# Interface edits in a minibinder against a Verrucomicrobiales protein

The target was a penicillin-binding protein dimerisation domain-containing protein from Verrucomicrobiales.

Target sequence: MLWAAAGIVGLVMMFFGARFAWREYHLGKPSRIWVPLALREDISMEDQKKLAEQIAEKLRTDAILRQVVVDVGLQEKFGQATEDAAVKELDKRLFVEAGTAKTPAGGQVPSINVGLSGTGHENKVLGEASTRIIKDVWLMLGIDPATGRPLGEPAPDPPGSF

Starting minibinder sequence: MLYTVKFYNKNGELLDEGYHPAYDADHAIYVAANVKGFDVDPDDDDSVYSAYVEDEDGDSLSVSKEEIKEIYEEYAKNHLSL

The predicted pose of the binder on its target:
Amino acid sequence: MLWAAAGIVGLVMMFFGARFAWREYHLGKPSRIWVPLALREDISMEDQKKLAEQIAEKLRTDAILRQVVVDVGLQEKFGQATEDAAVKELDKRLFVEAGTAKTPAGGQVPSINVGLSGTGHENKVLGEASTRIIKDVWLMLGIDPATGRPLGEPAPDPPGSF
Amino acid sequence: MLYTVKFYNKNGELLDEGYHPAYDADHAIYVAANVKGFDVDPDDDDSVYSAYVEDEDGDSLSVSKEEIKEIYEEYAKNHLSL
Repeated sequence: MLWAAAGIVGLVMMFFGARFAWREYHLGKPSRIWVPLALREDISMEDQKKLAEQIAEKLRTDAILRQVVVDVGLQEKFGQATEDAAVKELDKRLFVEAGTAKTPAGGQVPSINVGLSGTGHENKVLGEASTRIIKDVWLMLGIDPATGRPLGEPAPDPPGSF
Repeated sequence: MLYTVKFYNKNGELLDEGYHPAYDADHAIYVAANVKGFDVDPDDDDSVYSAYVEDEDGDSLSVSKEEIKEIYEEYAKNHLSL
């Protein structure tokens, strides 16, 4: 009976140990957290790329990056010795790319993809920082961050309104 | 706001978990699906069957495959006009 109980405990411990190791391996892989900003279908590639560059240039100012670092607490969360080092690390991780977003038919529309790169271990921090950054992007584009609609529009009726 | 998004297959197995910025819970599903490259394919049993979304306040939403398709169609059609 003791050997059977020891065998069962050993199997349980190996299961959880293997699951932990598998999870740590996958969490160490590269990860990107980003939001597609879908654009009208007839935008030229040149205008799409120009818009991405304009957004990136404005986001990468010291004032904006530093405010994100302070607001999210990225000096501590990225493990940086100084605030200036955290700003530099944020800048390194930031991307603003001309790309595509999926449609329901499996096709694609032009988009600007804005986000941060890192590892799977960092996914929550990347999400927090991306949330703070994307708010500034939406405001730059005249979009209400709370609704996803152009600023100044009346709120639509909720689905299923009486 | 920051949302936790989980996708499940037909067998209830977790396909993915992530943290995504979005306007609301429905938008979070669209954002997450784009980041992960998921399709909603009625002919693929290993595709996304359901999703669970939780906001920072702990309020949650679970959606079916059909609701995911409707959300995906809404947000793919009606986002930015620049």

All structures and effects on binding described here were computed, not measured.

## Step 1: V35Y/E73Y

Relative to the starting design, the first baseline, V35Y/E73Y was computed to be strongly unfavorable. Binder V35 in helix 1 had rested against target W34, and E73 in helix 2 against target P104. The variant could not be placed reliably on the target. Tyrosine may have been too bulky at either site.

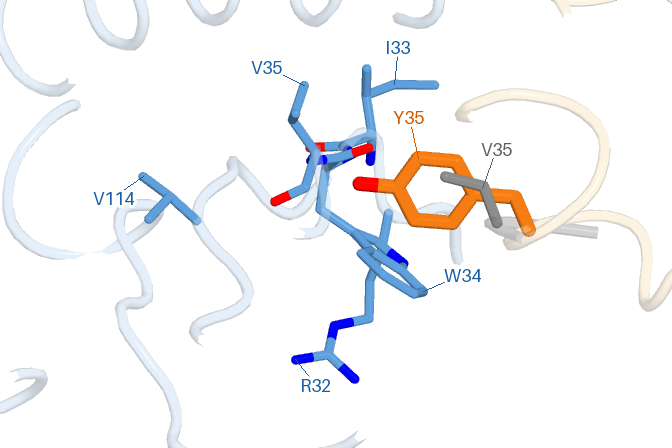
V35Y overlaid on the baseline pose near target R32, I33 and W34, with the old side chain gray, the new one orange and target residues blue. The close-ups each come from a single predicted structure, whose polar contacts are dashed; the text counts only contacts that most of the models share.

## Step 2: P21V/Y30L/Y72K

P21V/Y30L/Y72K had a large unfavorable computed effect. Binder P21 in strand 2 had nestled among target V35, S130, T131 and I134. Y72 in helix 2 had lain against target K102 and P104, while Y30 only grazed that region. No dependable binding mode emerged, possibly because the proline or tyrosine rings supplied a fit that their replacements lacked.

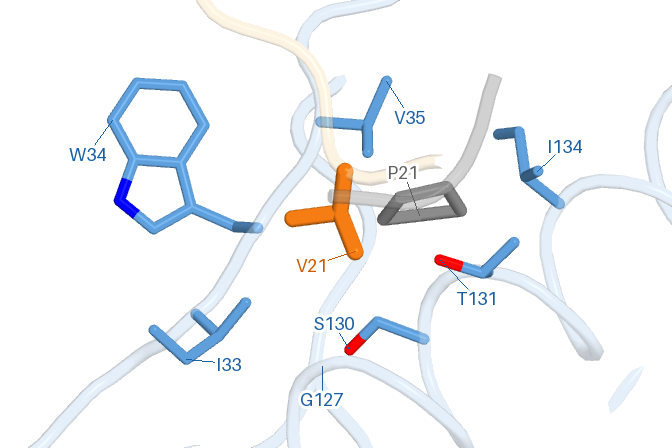
P21V with nearby target residues, including V35, S130, T131 and I134.

## Step 3: H27F

The single edit H27F was computed to be unfavorable. H27 in binder helix 1 had contacted target W138, and with phenylalanine the binder's position became uncertain. Aromatic character alone was apparently insufficient, so histidine's smaller size or polarity may have mattered.

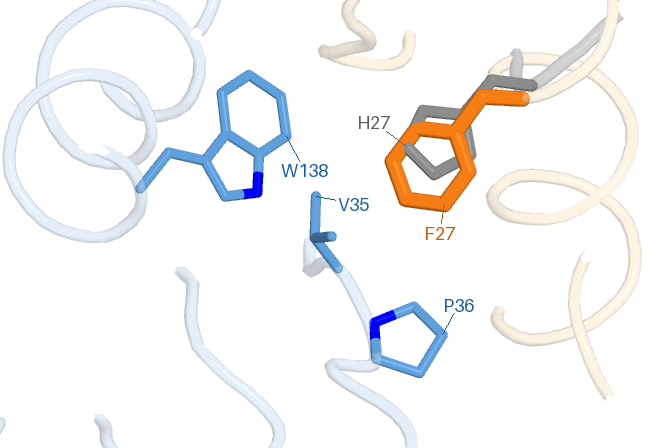
H27F beside target V35, P36 and W138.

## Step 4: H20F/V35F

For H20F/V35F, the prediction was strongly unfavorable. H20 in binder strand 2 had only brushed target I33, whereas binder V35 had packed against target W34. The variant gave no trustworthy complex. As in step 1, a ring at binder position 35 may have crowded the tryptophan, although the edit was not isolated.

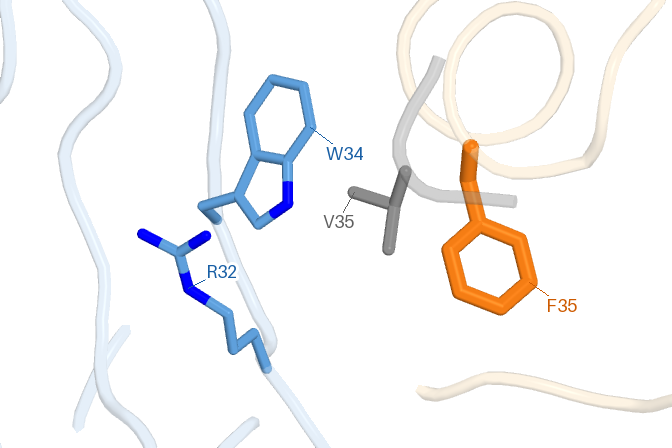
V35F superimposed on the baseline pose, with target R32 and W34.

## Step 5: V35A/D39G

V35A/D39G was also computed to be highly unfavorable. Alanine shortened the side chain facing target W34, and glycine removed the binder loop carboxylate that had formed a salt bridge with target K102. Either loss could explain why the binder no longer had a well-defined placement.

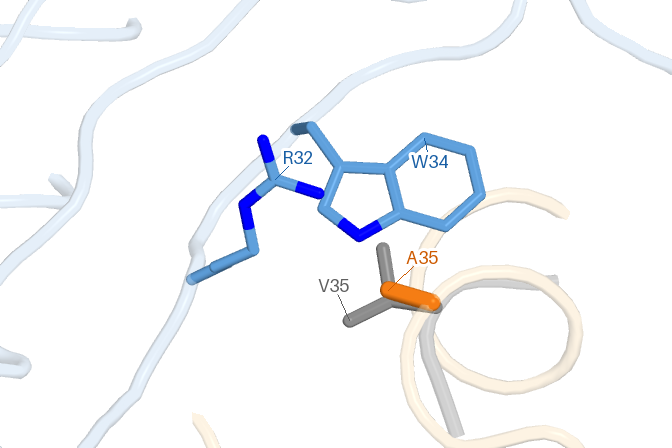
V35A next to target R32 and W34.

## Step 6: Y19D

On its own, Y19D was computed to be strongly unfavorable. The tyrosine in binder strand 2 had lain against target N123 and K124, and no reliable pose remained without it. Although aspartate can pair with lysine, this site appeared to need a broad packing surface more than a negative charge.

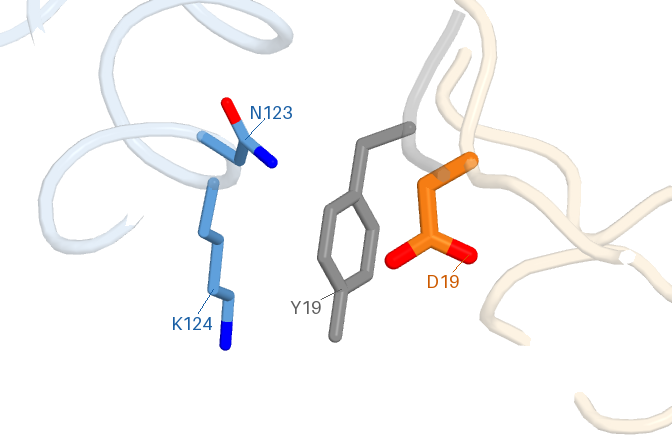
Y19D beside target N123 and K124.

## Step 7: L2I/V35F

The computed effect of L2I/V35F was large and unfavorable. L2 in binder strand 1 had sat against target G127 and E128, and binder V35 against target W34. The new contacts could not be assigned with confidence. V35F was shared with step 4, which made it a suspect, but isoleucine's different branching may also have fitted the target helix poorly.

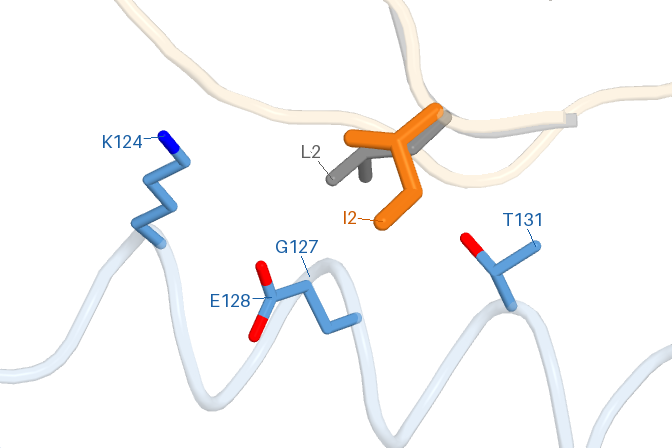
L2I overlaid on the baseline pose near target K124, G127, E128 and T131.

## Step 8: P21W/A22D/A76V

P21W/A22D/A76V came out as highly unfavorable in the prediction. Binder P21 had fitted against the target helix around T131 and I134, A22 had skimmed target W138, and A76 had met target P104. No credible arrangement was found for the variant. All three edits added bulk, so crowding was a plausible cause.

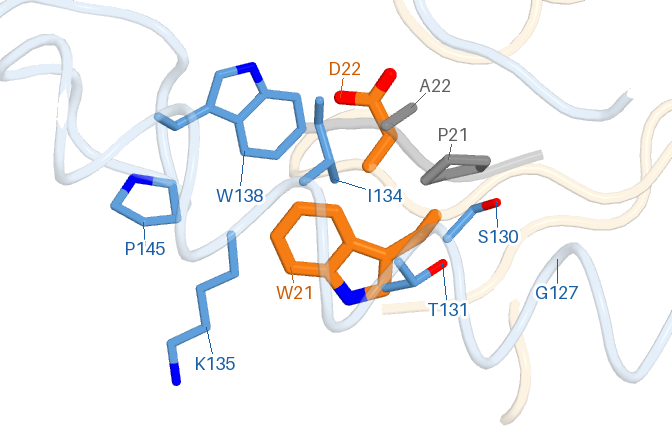
P21W/A22D laid onto the baseline pose, with target residues including T131, I134 and W138.

## Step 9: L2V/Y19F/A76S

Though chemically conservative, L2V/Y19F/A76S was computed to be strongly unfavorable. The edits shortened the side chain on target G127 and E128, removed a hydroxyl from the ring on target N123 and K124, and added one near target P104. The resulting complex was too uncertain to show which change mattered.

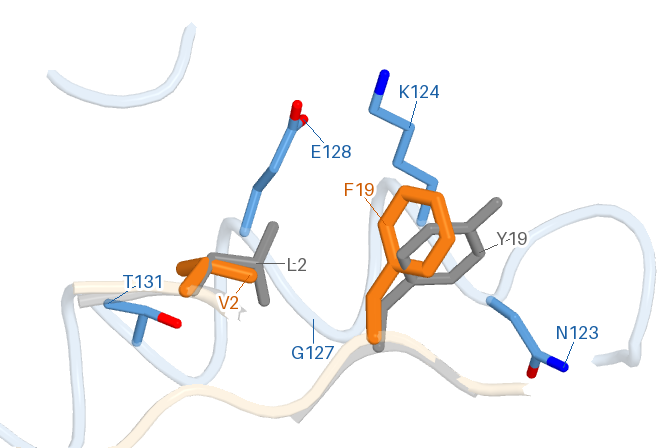
Y19F and L2V superimposed on the baseline pose near target N123, K124, G127 and E128.

## Step 10: F38Y

F38Y was computed to be unfavorable. This binder loop residue made only marginal contact with target K102, with or without the hydroxyl, so the contacts did not explain the result. The starting design remained the baseline.

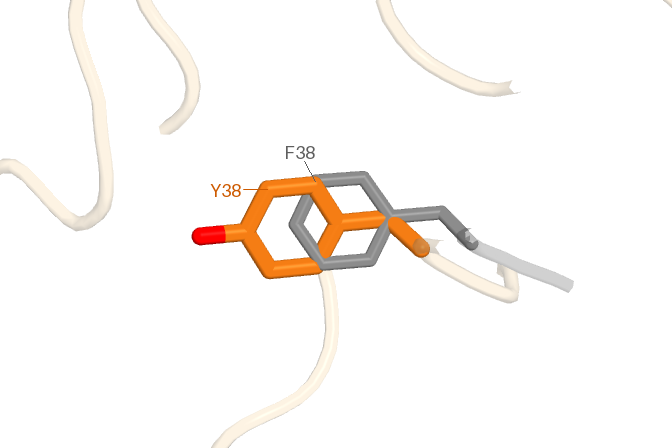
F38Y, with no target residue close enough to be drawn.

## Step 11: Y23F/L80Y

Y23F/L80Y was computed to be favorable and became the baseline. Binder loop residue 23 lost its hydrogen bond to target W138 but kept its packing against W138, T147 and G148, and added target I143 and P145. Near the binder's C terminus, L80 had made a backbone hydrogen bond with target A38, whereas Y80 lay against target L37, L141 and I143. Better coverage of this largely nonpolar patch probably outweighed the lost hydrogen bonds, though neither edit could be credited alone.

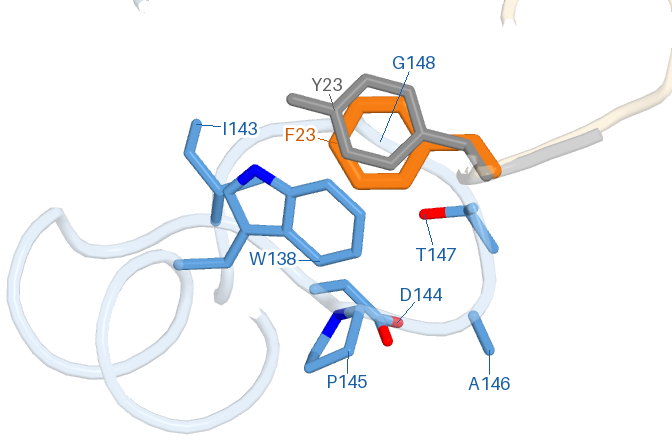
Y23F beside target W138 and the loop from I143 to G148.

## Step 12: M1F/F38L

Against the new baseline, M1F/F38L was computed to be strongly unfavorable. Binder M1 had only grazed target T131, as F38 had target K102, yet the variant had no reliable pose. Such light contacts did not account for so large an effect, and the edits were discarded.

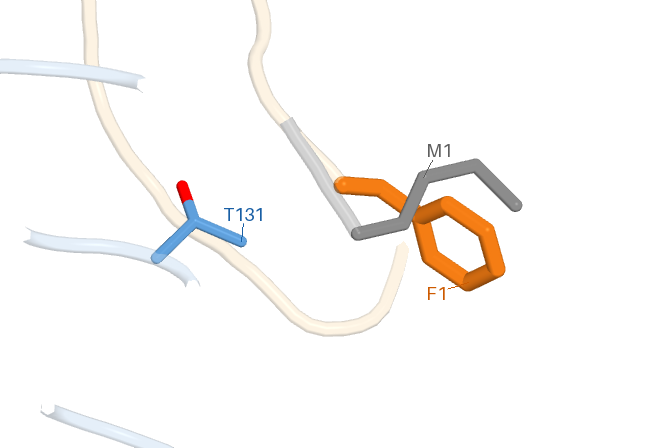
M1F near target T131.

## Step 13: S81N

The prediction for S81N was favorable, and the edit was carried forward. Binder S81 had made no consistent contact, and N81 only brushed target R40. Elsewhere, binder N78 gained packing against target L39 and R40, and Y72 against target T103. The benefit may therefore have been indirect, through a repositioning of the binder's tail.

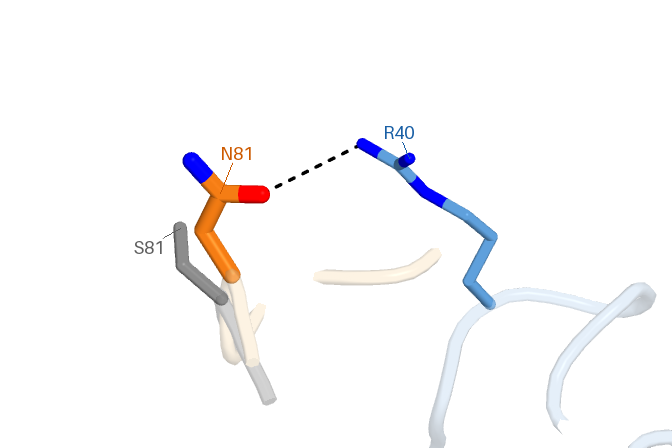
S81N next to target R40.

## Step 14: F23Y/V40I

F23Y/V40I was computed to be unfavorable and was not kept. Restoring tyrosine gave up target I143 and P145 without recovering the hydrogen bond to W138, and binder loop residue 40 lost its faint contact with target A105. Binder Y30 also lost a hydrogen bond to the target K102 backbone, although Y80 gained contact with target A38. The result was consistent with a preference for phenylalanine at position 23, but V40I may have contributed.

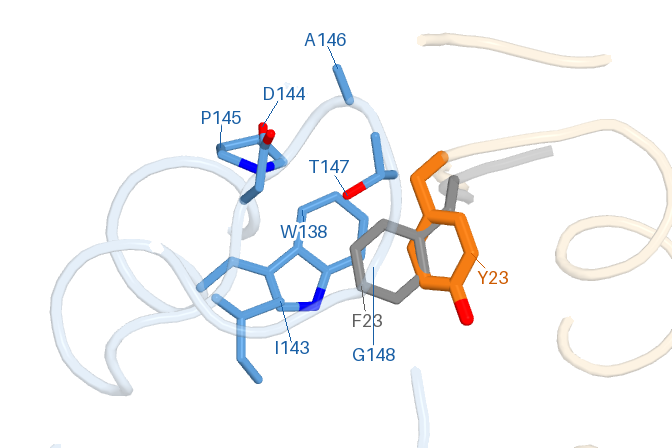
F23Y with target W138 and residues I143 to G148.

## Step 15: H20Y

H20Y was computed to be roughly neutral, leaving the baseline unchanged. Tyrosine packed against target I33, which histidine had scarcely reached, but the added contact brought no clear predicted benefit.

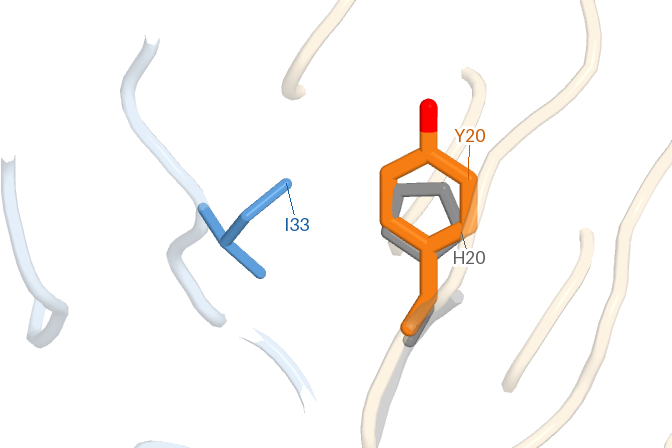
H20Y beside target I33.

## Step 16: A22S/F23Y/D39Q

A large unfavorable effect was computed for A22S/F23Y/D39Q, and the baseline stood. The first two edits added hydroxyls near target W138, while D39Q removed the charge paired with target K102. The binder could no longer be placed with confidence. Together with step 5, this suggested a role for the salt bridge, although D39 was never edited alone.

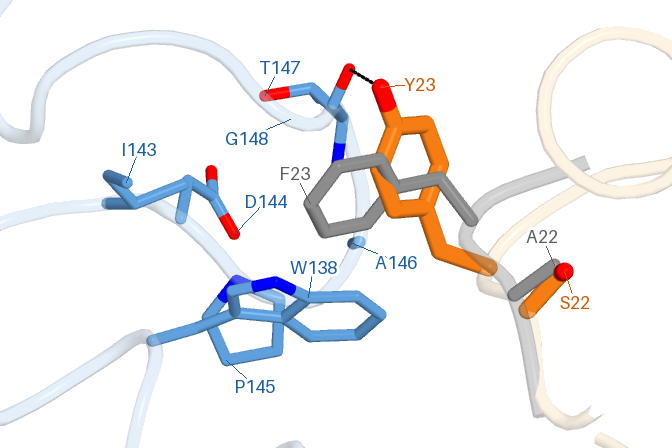
F23Y and A22S near target W138 and the loop from I143 to G148.

## Step 17: D24N/K36H/D59N

D24N/K36H/D59N was computed to be favorable and was adopted. None of these binder positions had been in steady contact with the target. Afterward, N59 in strand 4 packed against the target's C-terminal F162, loop residue N24 lightly touched target S161 and F162, and H36 still had no consistent partner. Binder Y3 and A25 also closed onto F162, with A25 forming a backbone hydrogen bond. Removing two negative charges may have made this surface more hospitable to the phenyl ring and the terminal carboxylate, but the edits were not separated.

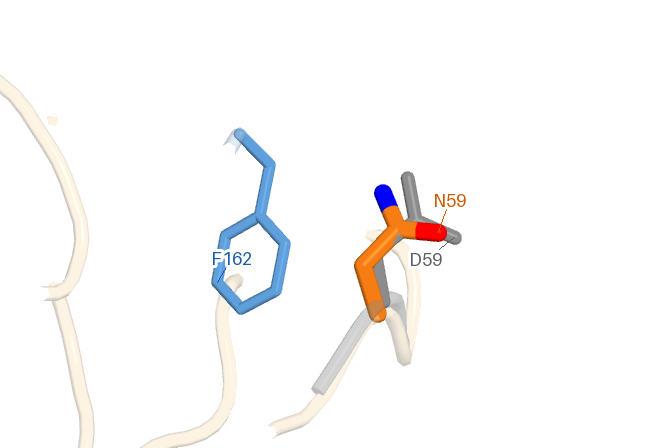
D59N beside target F162.

## Final design: Y23F/D24N/K36H/D59N/L80Y/S81N

The best design combined the edits of steps 11, 13 and 17. It was computed to be far more favorable than the start, and its interface was predicted with confidence.

Final sequence: MLYTVKFYNKNGELLDEGYHPAFNADHAIYVAANVHGFDVDPDDDDSVYSAYVEDEDGNSLSVSKEEIKEIYEEYAKNHYNL

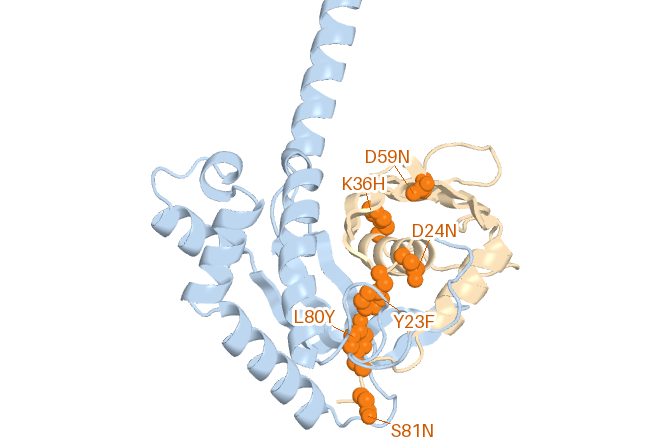
The final complex, with the target pale blue, the binder pale orange and side chains that differ from the start as orange spheres.

## What the predictions favored

The predictions favored aromatic coverage of the nonpolar patch around target W138, L141 and I143, supplied by binder F23 and Y80, with histidine retained at position 27. In the final complex, Y80 also hydrogen-bonded to target W138. Asparagine was preferred to serine at binder position 81, and neutral amides at 24 and 59 accompanied a new site for target F162, lined by binder Y3, A25, D55, N59 and L61.

Along the target helix from N123 to I134, the favored designs kept leucine at binder position 2, tyrosine at 19 and a compact proline at 21. Small hydrophobic side chains, binder V31 and V35, covered the target strand from W34 to P36. Target K102 was engaged by the acidic binder D39, by hydrogen bonds from Y30 and N34 to its backbone, and by Y72, which also covered target T103 and P104.

The clearest edits to avoid were Y19D, H27F and F38Y, each computed to be unfavorable alone. Every variant that resized binder V35, replaced P21 or L2, or removed the charge of D39 was predicted to be strongly unfavorable, although that evidence came only from combined edits.